# Side-chain swaps in a minibinder against a Mitsuokella helix-turn-helix protein

A helical phenylalanine, with a second one beside it, gave this site its aromatic character. The target was a DNA-binding helix-turn-helix protein from Mitsuokella sp. oral taxon 131, possibly a single domain of it, and the binder had 71 residues. All structures and binding effects described here came from computation rather than measurement.

Target sequence: MGATEKIAAFVDGLPKDCIEVRTEEQIRFHLPRKSYPCPHCGSTHTIVNSYGAVKMYGLNSSVEYIYRRRRMLCQDCKRTFSEDAPFLPMWQRTPLNRLRQVRARANFSQEDVMRAIGVSKFFYTQFEAIKDPVIPTLPVAIKIANFLHTTVEDIWGDMEGGG

Starting binder: SRELKRRLREIMGNPGYSDEEEFQEQARVVRPVGLSEGEMRAILREVMSDFVVVTPRLFNLFFRIFMRAYN

Predicted complex (target, then binder):
Amino acid sequence: MGATEKIAAFVDGLPKDCIEVRTEEQIRFHLPRKSYPCPHCGSTHTIVNSYGAVKMYGLNSSVEYIYRRRRMLCQDCKRTFSEDAPFLPMWQRTPLNRLRQVRARANFSQEDVMRAIGVSKFFYTQFEAIKDPVIPTLPVAIKIANFLHTTVEDIWGDMEGGG
Amino acid sequence: SRELKRRLREIMGNPGYSDEEEFQEQARVVRPVGLSEGEMRAILREVMSDFVVVTPRLFNLFFRIFMRAYN
Repeated sequence: MGATEKIAAFVDGLPKDCIEVRTEEQIRFHLPRKSYPCPHCGSTHTIVNSYGAVKMYGLNSSVEYIYRRRRMLCQDCKRTFSEDAPFLPMWQRTPLNRLRQVRARANFSQEDVMRAIGVSKFFYTQFEAIKDPVIPTLPVAIKIANFLHTTVEDIWGDMEGGG
Repeated sequence: SRELKRRLREIMGNPGYSDEEEFQEQARVVRPVGLSEGEMRAILREVMSDFVVVTPRLFNLFFRIFMRAYN
């Protein structure tokens, strides 16, 4: 399931009163209200100070998702904090391949790989793009995998995220 | 032309070229003479396919870069 499908499924599961705007171009939503203990002092005496706007886009959709993230104020220590949103990393940073992870674990820079296989930085940075990565040819993919001491399948074998 | 393809492969394979402006500057040095737009498209597609799976979006980006550099 790709990032776009995960966003849509999550929003479809929200109570209707959490949907602020729904049009052909935009869906704006907030999370159901819950208790927000202050991470600084532990107080449960917290109130909503403001709402932010976290914009998310689907690769296959023109619909813009806007998450209205609460900024909380602790009434005891007077500090602010953002409501917990564990789904955000899943939506914004789900890589479509493992190239960056495998390279980093092997302790090589992007430049190390680019020089070893003979590609421009312009192409290489797009191989590691989180959104809509460019796919190398099989010969180039084999060179990358060999240099990183792994397989093409280890890097590109799990491209379920929409690639 | 064979020389144009060779020069484009050198540009596309050079780790030092990181953005559109650097590609345009190098493309200006390799200005073709007497090629039609169709011939330029065929050459660009052929050279790009040595490196990447060519999509319409990526091809149009590179074609725009090179056409700006040449005219």

Residues numbered above 100 belong to the target, and the rest to the binder. In the starting model, Phe23, Leu61, Phe62 and Ile65 lay against target Phe122, while Met12, Phe51, Val52 and Phe62 met its neighbour Phe123. On one flank, Met12, Gly13 and Tyr17 made backbone hydrogen bonds with the stretch from Val119 to Phe122. On the other, Phe51 and Val53 bonded to the backbone of Thr137 and Ile135. Each step was made on the best design so far, called the current lead.

## 1. N14Q+F23K

As far as binding the target went, N14Q+F23K was predicted to be detrimental. Loop residue Asn14 had only grazed target Val119, Ser120 and Lys121, whereas Phe23, in helix 2, had rested on Ser120 and Phe122. The variant could not be placed reliably. Trading an aromatic ring for a charge beside Phe122 was the likelier cause, though neither swap was tested alone.

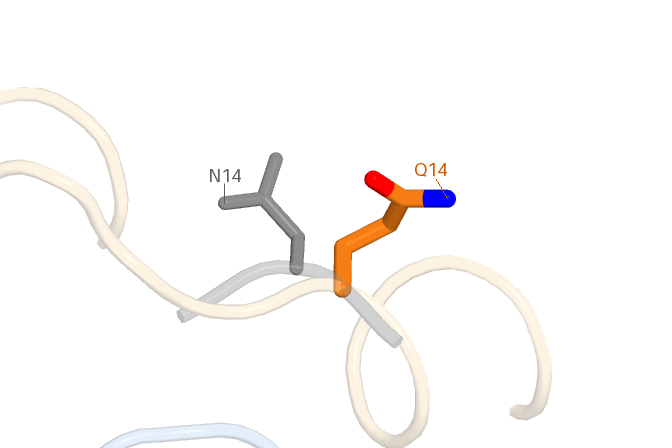
Close-up of N14Q, with the old side chain gray and the new one orange; target residues, blue in these close-ups, are too distant to appear here. In every panel, a dashed line is a polar contact in that particular model; some don't hold up in repeat predictions, and the text doesn't count them.

## 2. P15Q+V53A

With P15Q+V53A in place, the binder plausibly bound less well, as predicted, and its position became uncertain. Pro15 had leaned from its loop onto target Met114 and Arg115, and Val53, in another loop, had covered Ile135. Glutamine lacks proline's rigidity and alanine offers less surface than valine, so both flanks may have loosened.

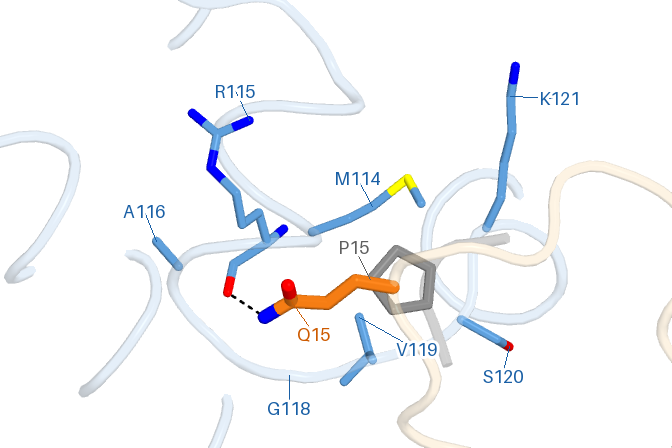
P15Q beside target Met114, Arg115 and Gly118 to Lys121.

## 3. G13L+P15E

Applied to the current lead, G13L+P15E was predicted to disfavor binding. Gly13, in helix 1, had bonded to the backbone of target Val119, and no dependable complex emerged after the swaps. Leucine may have crowded this close approach. Alternatively, glutamate may have been a poor substitute for the proline ring, despite the positive charge of nearby Arg115.

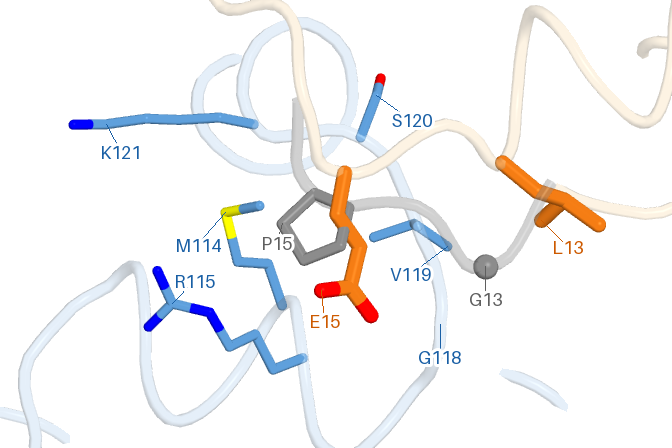
G13L+P15E near target Met114, Arg115 and Val119.

## 4. P56D+L61R

With P56D+L61R, the binder was predicted to hold the target more firmly, and this variant became the current lead. Both positions lay in helix 4. Neither proline nor aspartate at 56 kept a steady contact, and Arg61 rested on target Phe122 as leucine had, so the contacts did not explain the gain. Arginine's long chain can cover a ring while leaving its charge in solvent, which may have suited this position.

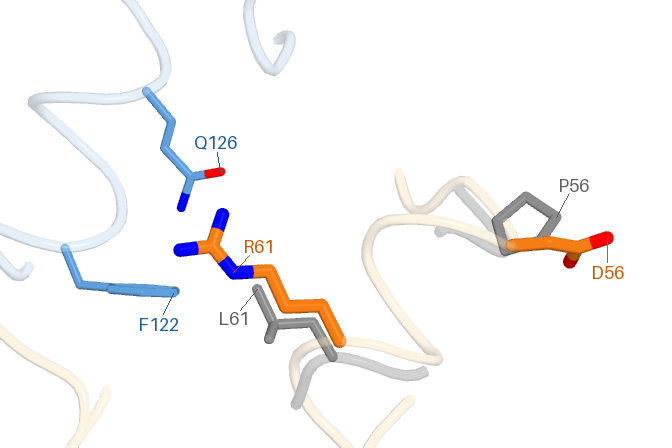
P56D+L61R with target Phe122 and Gln126.

## 5. F51V+R61L

The expected effect of F51V+R61L on affinity was strongly detrimental, and the binding mode was left unresolved. Phe51, in helix 3, had lain against target Phe123 and bonded to the Thr137 backbone. Valine probably could not span the distance to Phe123. Restoring Leu61 also undid part of the previous step, so the loss could not be assigned to position 51 alone.

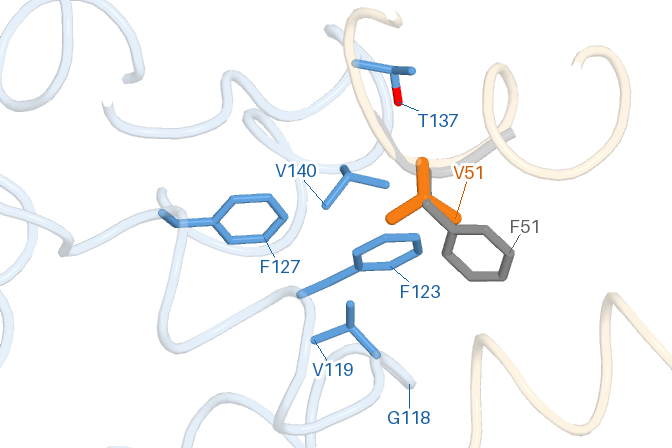
F51V, laid onto the earlier design's pose, with target Phe123, Phe127 and Thr137.

## 6. S18H+R61K

For target binding, S18H+R61K was predicted to be about neutral, and the current lead was retained. Loop residue Ser18 had sat against target Lys121, which histidine only brushed. Lys61 gave up arginine's contact with Phe122 and lightly met Gln126. Neither original contact appeared essential.

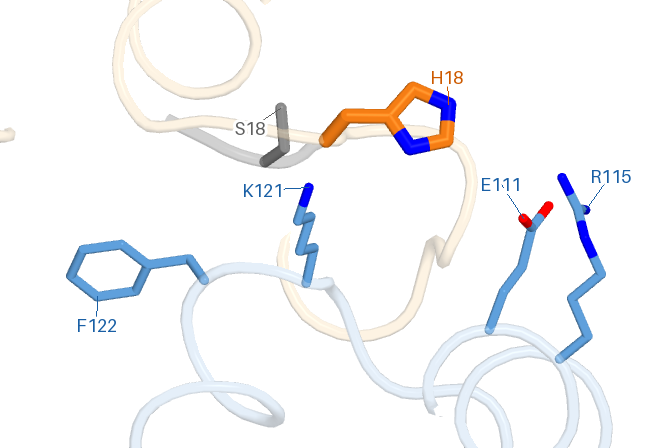
S18H near target Glu111, Arg115, Lys121 and Phe122.

## 7. V52Y+V53L

With V52Y+V53L in place, the modelled binder bound far worse and had no well-defined position. Val52 had nestled among target Phe123, Phe127 and Val134, while Val53 bonded to the Ile135 backbone. Tyrosine was probably too large for that hollow. Both swaps also removed β-branched side chains, which favor the extended backbone suited to such pairing.

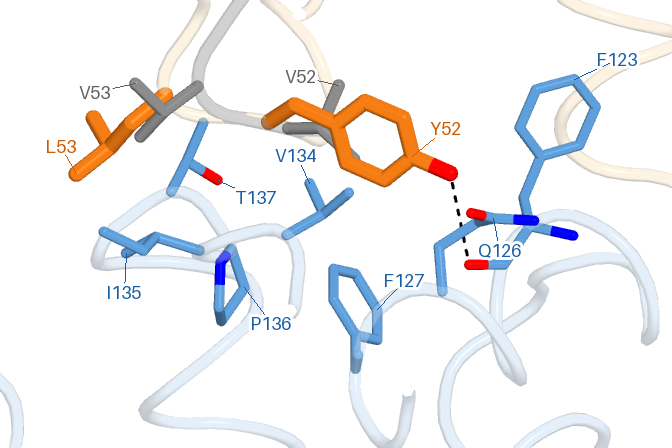
V52Y+V53L against target Phe123, Phe127 and Val134 to Thr137.

## 8. P15D+R61H

Introduced into the current lead, P15D+R61H disfavored binding in the prediction, which gave no trustworthy arrangement. Aspartate, like glutamate earlier, brought no evident benefit near target Arg115, suggesting that shape mattered more than charge at position 15. Histidine, shorter than arginine and mostly uncharged, may also have contributed by altering the contact with Phe122.

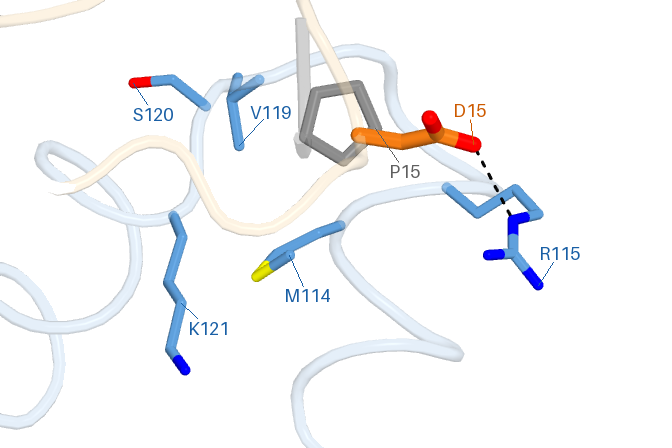
P15D beside target Met114, Arg115 and Val119 to Lys121.

## 9. P15H+F23N

With P15H+F23N, the binder was computed to hold the target much less firmly, and the complex became ill-defined. In the current lead, Pro15 met target Met114 and Arg115, and Phe23 met Phe122. Putting polar side chains at both positions probably weakened separate nonpolar patches at once.

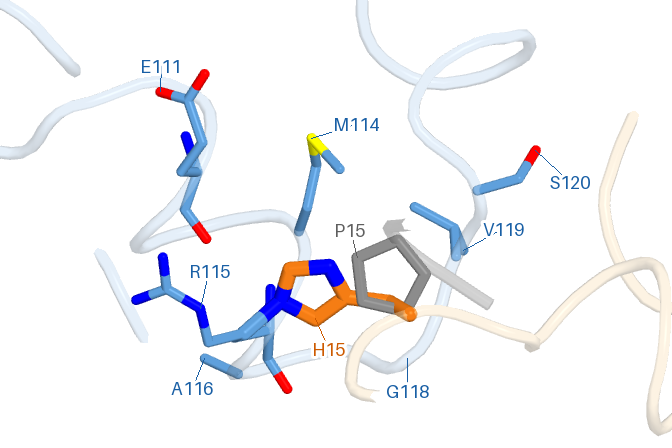
P15H with target Glu111, Met114, Arg115 and neighbouring residues.

## 10. F23K+S49K

The predicted effect of F23K+S49K on affinity was detrimental, with no reliable placement of the binder. Ser49, in helix 3, had made only glancing contact with target Thr137. Lysine at 23 had now accompanied a loss with different partner swaps, strengthening the inference that Phe122 preferred a nonpolar ring there.

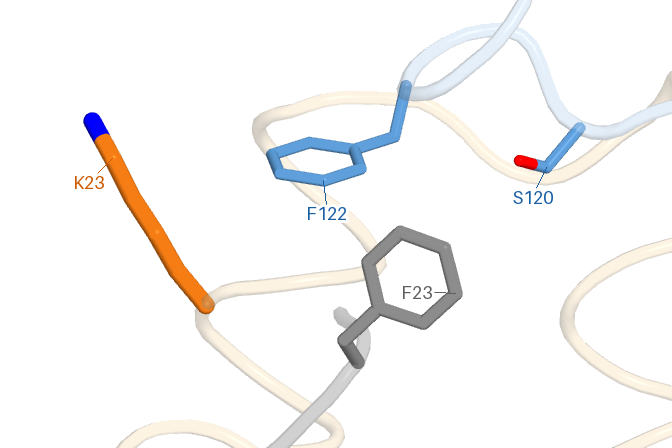
F23K, laid onto the earlier design's pose, with target Ser120 and Phe122.

## 11. Y17K+V52P

As far as binding went, Y17K+V52P was predicted to be severely detrimental, leaving the pose in doubt. Loop residue Tyr17 had bonded to target Lys121 and Phe122 through its backbone, which lysine could in principle also do, although with a like charge near Lys121. Proline at 52 may have distorted the extended loop and withdrawn it from Phe123, Phe127 and Val134.

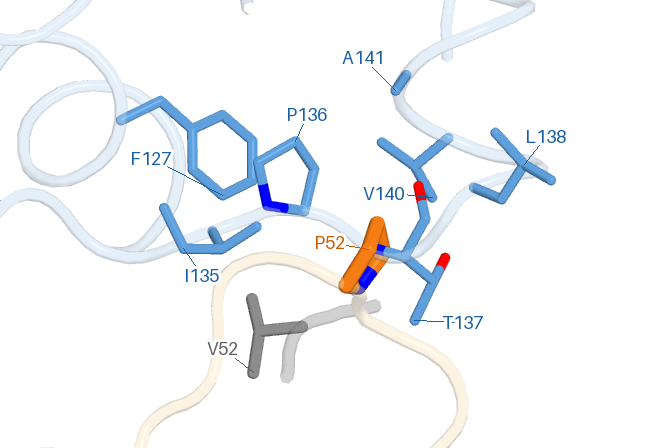
V52P, laid onto the earlier design's pose, near target Phe127 and Ile135 to Leu138.

## 12. R57A+R61K

With R57A+R61K in place, the binder was expected to bind about as well as the current lead, which stayed unchanged. Alanine at 57, in helix 4, abolished the salt bridge to target Asp132, while Lys61 this time stayed on Phe122. The salt bridge seemed dispensable, as ion pairs competing with water often are.

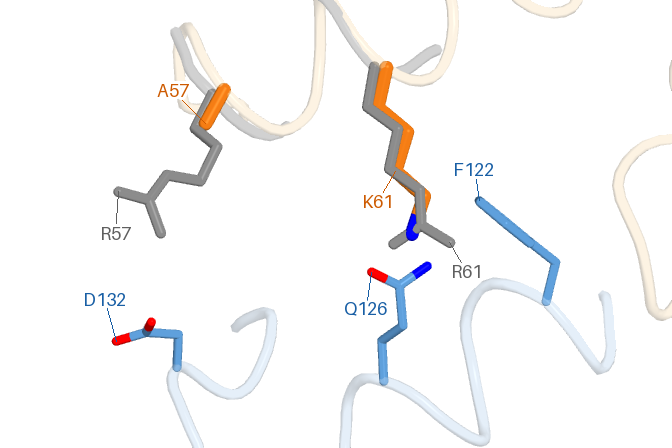
R57A+R61K with target Phe122, Gln126 and Asp132.

## 13. V52L+V53P

Applied to the current lead, V52L+V53P strongly disfavored predicted binding, and no convincing complex formed. Proline has no amide hydrogen, so it may have broken the backbone pairing between position 53 and target Ile135. Leucine, longer than valine and differently branched, may also have fitted poorly among Phe123, Phe127 and Val134.

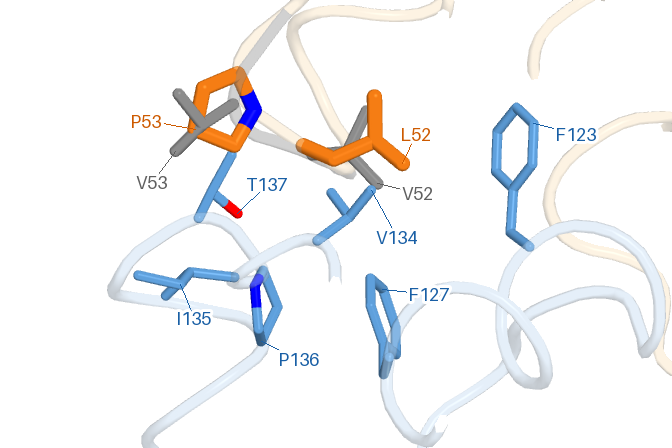
V52L+V53P against target Phe123, Phe127, Val134 and Ile135.

## 14. N14T+M40I

With N14T+M40I, the modelled binder held the target about as firmly, and the swaps were not kept. Thr14 still skimmed target Val119 and Ser120 but no longer Lys121, from which Ser18 also slipped away. Position 40, in helix 3, had no lasting contact with either side chain. These positions appeared peripheral.

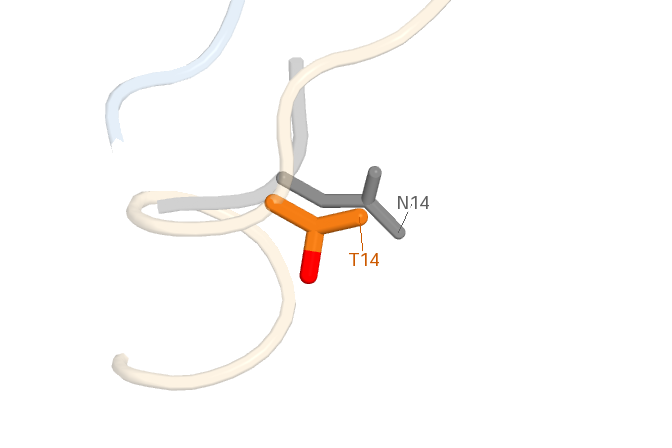
N14T, with no target residue close enough to be drawn.

## 15. V52F+R61A

The computed effect of V52F+R61A on affinity was heavily detrimental, and the binder's location was uncertain. Alanine removed the long chain that had reached target Phe122, and phenylalanine added bulk among Phe123, Phe127 and Val134. Every replacement of Val52 had accompanied a large loss, pointing to a tight fit, though each came with a second swap.

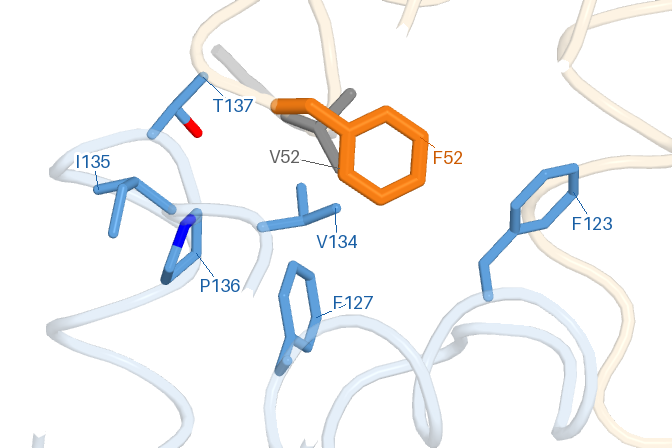
V52F with target Phe123, Phe127 and Val134 to Thr137.

## 16. P15M+D50A

For binding to the target, P15M+D50A was predicted to be detrimental, again without a settled pose. Asp50, in helix 3, had only skirted target Thr137 and Val140. Methionine kept position 15 nonpolar beside Met114 and Arg115, so the loss suggested that proline's ring shape or backbone restraint mattered beyond its hydrophobicity.

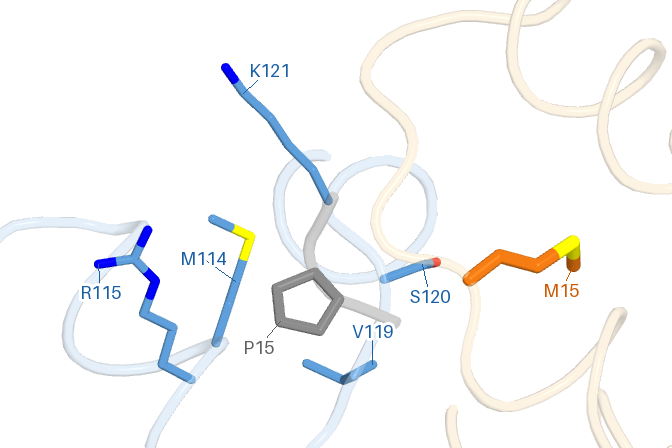
P15M, laid onto the earlier design's pose, beside target Met114 and Arg115.

## 17. G13A+I65L

With G13A+I65L in place, the binder was expected to bind much as before, and the current lead stood. Ala13 preserved the backbone bond to target Val119, and Leu65, in helix 4, lay on Phe122 as isoleucine had. Position 13 apparently had room for a methyl group, even if leucine may have been too much.

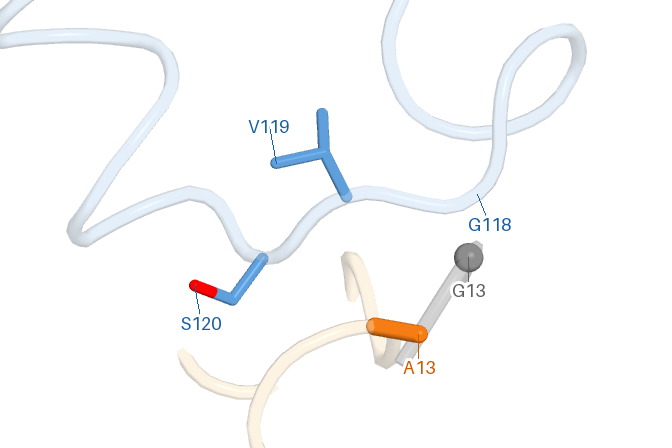
G13A beside target Gly118, Val119 and Ser120.

## 18. N14D+E22F

Applied to the current lead, N14D+E22F was predicted to favor binding strongly, and both swaps were kept. Asp14 grazed target Val119, Ser120 and Lys121 just as asparagine had. Glu22, in helix 2, had made no steady contact, but Phe22 settled onto Ser120, Phe122 and Phe123.

Elsewhere, Met48 reached Phe123 and Arg61 formed a hydrogen bond to Gln126. Met12 lost one of its hydrogen bonds to Ser120, Ser18 left Lys121, and Ile65 left Phe122. Added aromatic packing was the likeliest source of the gain, although a contribution from the new negative charge near Lys121 could not be excluded.

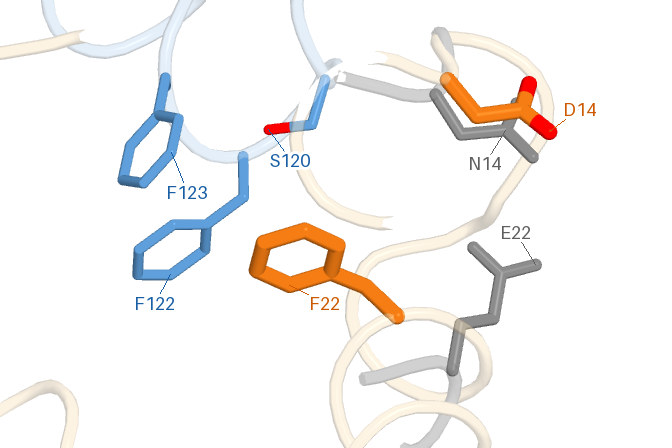
N14D+E22F with target Ser120, Phe122 and Phe123.

## The final design and what the predictions favored

The best design carried N14D+E22F+P56D+L61R. It was predicted to bind far better than the starting binder, and its interface was modelled with confidence.

Final binder: SRELKRRLREIMGDPGYSDEEFFQEQARVVRPVGLSEGEMRAILREVMSDFVVVTDRLFNRFFRIFMRAYN

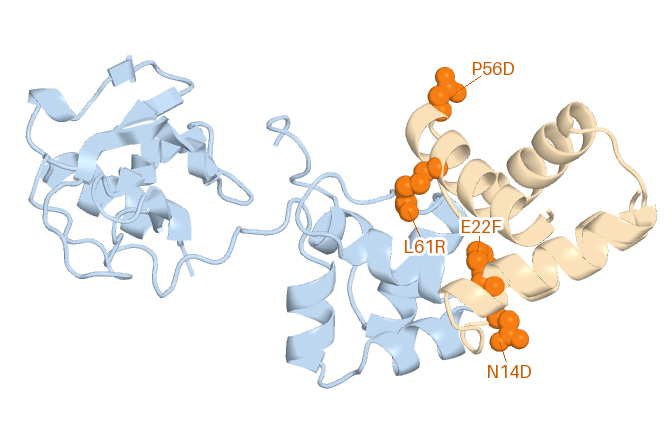
The final complex, with the target pale blue, the binder pale orange and the side chains that differ from the start as orange spheres.

The predictions favored a nonpolar, largely aromatic cover for target Phe122 and Phe123, supplied by Phe22, Phe23, Phe51 and Phe62 with Met12 and Met48. On one flank, they favored Pro15 against Met114 and Arg115, and glycine or alanine at 13 to pair with the Val119 backbone. On the other, they favored compact, β-branched valines at 52 and 53, the first seated among Phe123, Phe127 and Val134 and the second paired with Ile135. A long basic side chain, arginine or lysine, suited position 61 near Phe122 and Gln126. Positions 14, 18, 40, 57 and 65 tolerated at least some change.

The predictions argued against replacing Pro15, making position 23 polar, shrinking Phe51, enlarging Val52, or putting proline at 52 or 53. Because every step combined two swaps, these preferences remained inferences, best supported at positions 15, 23 and 52, where losses recurred with different partners.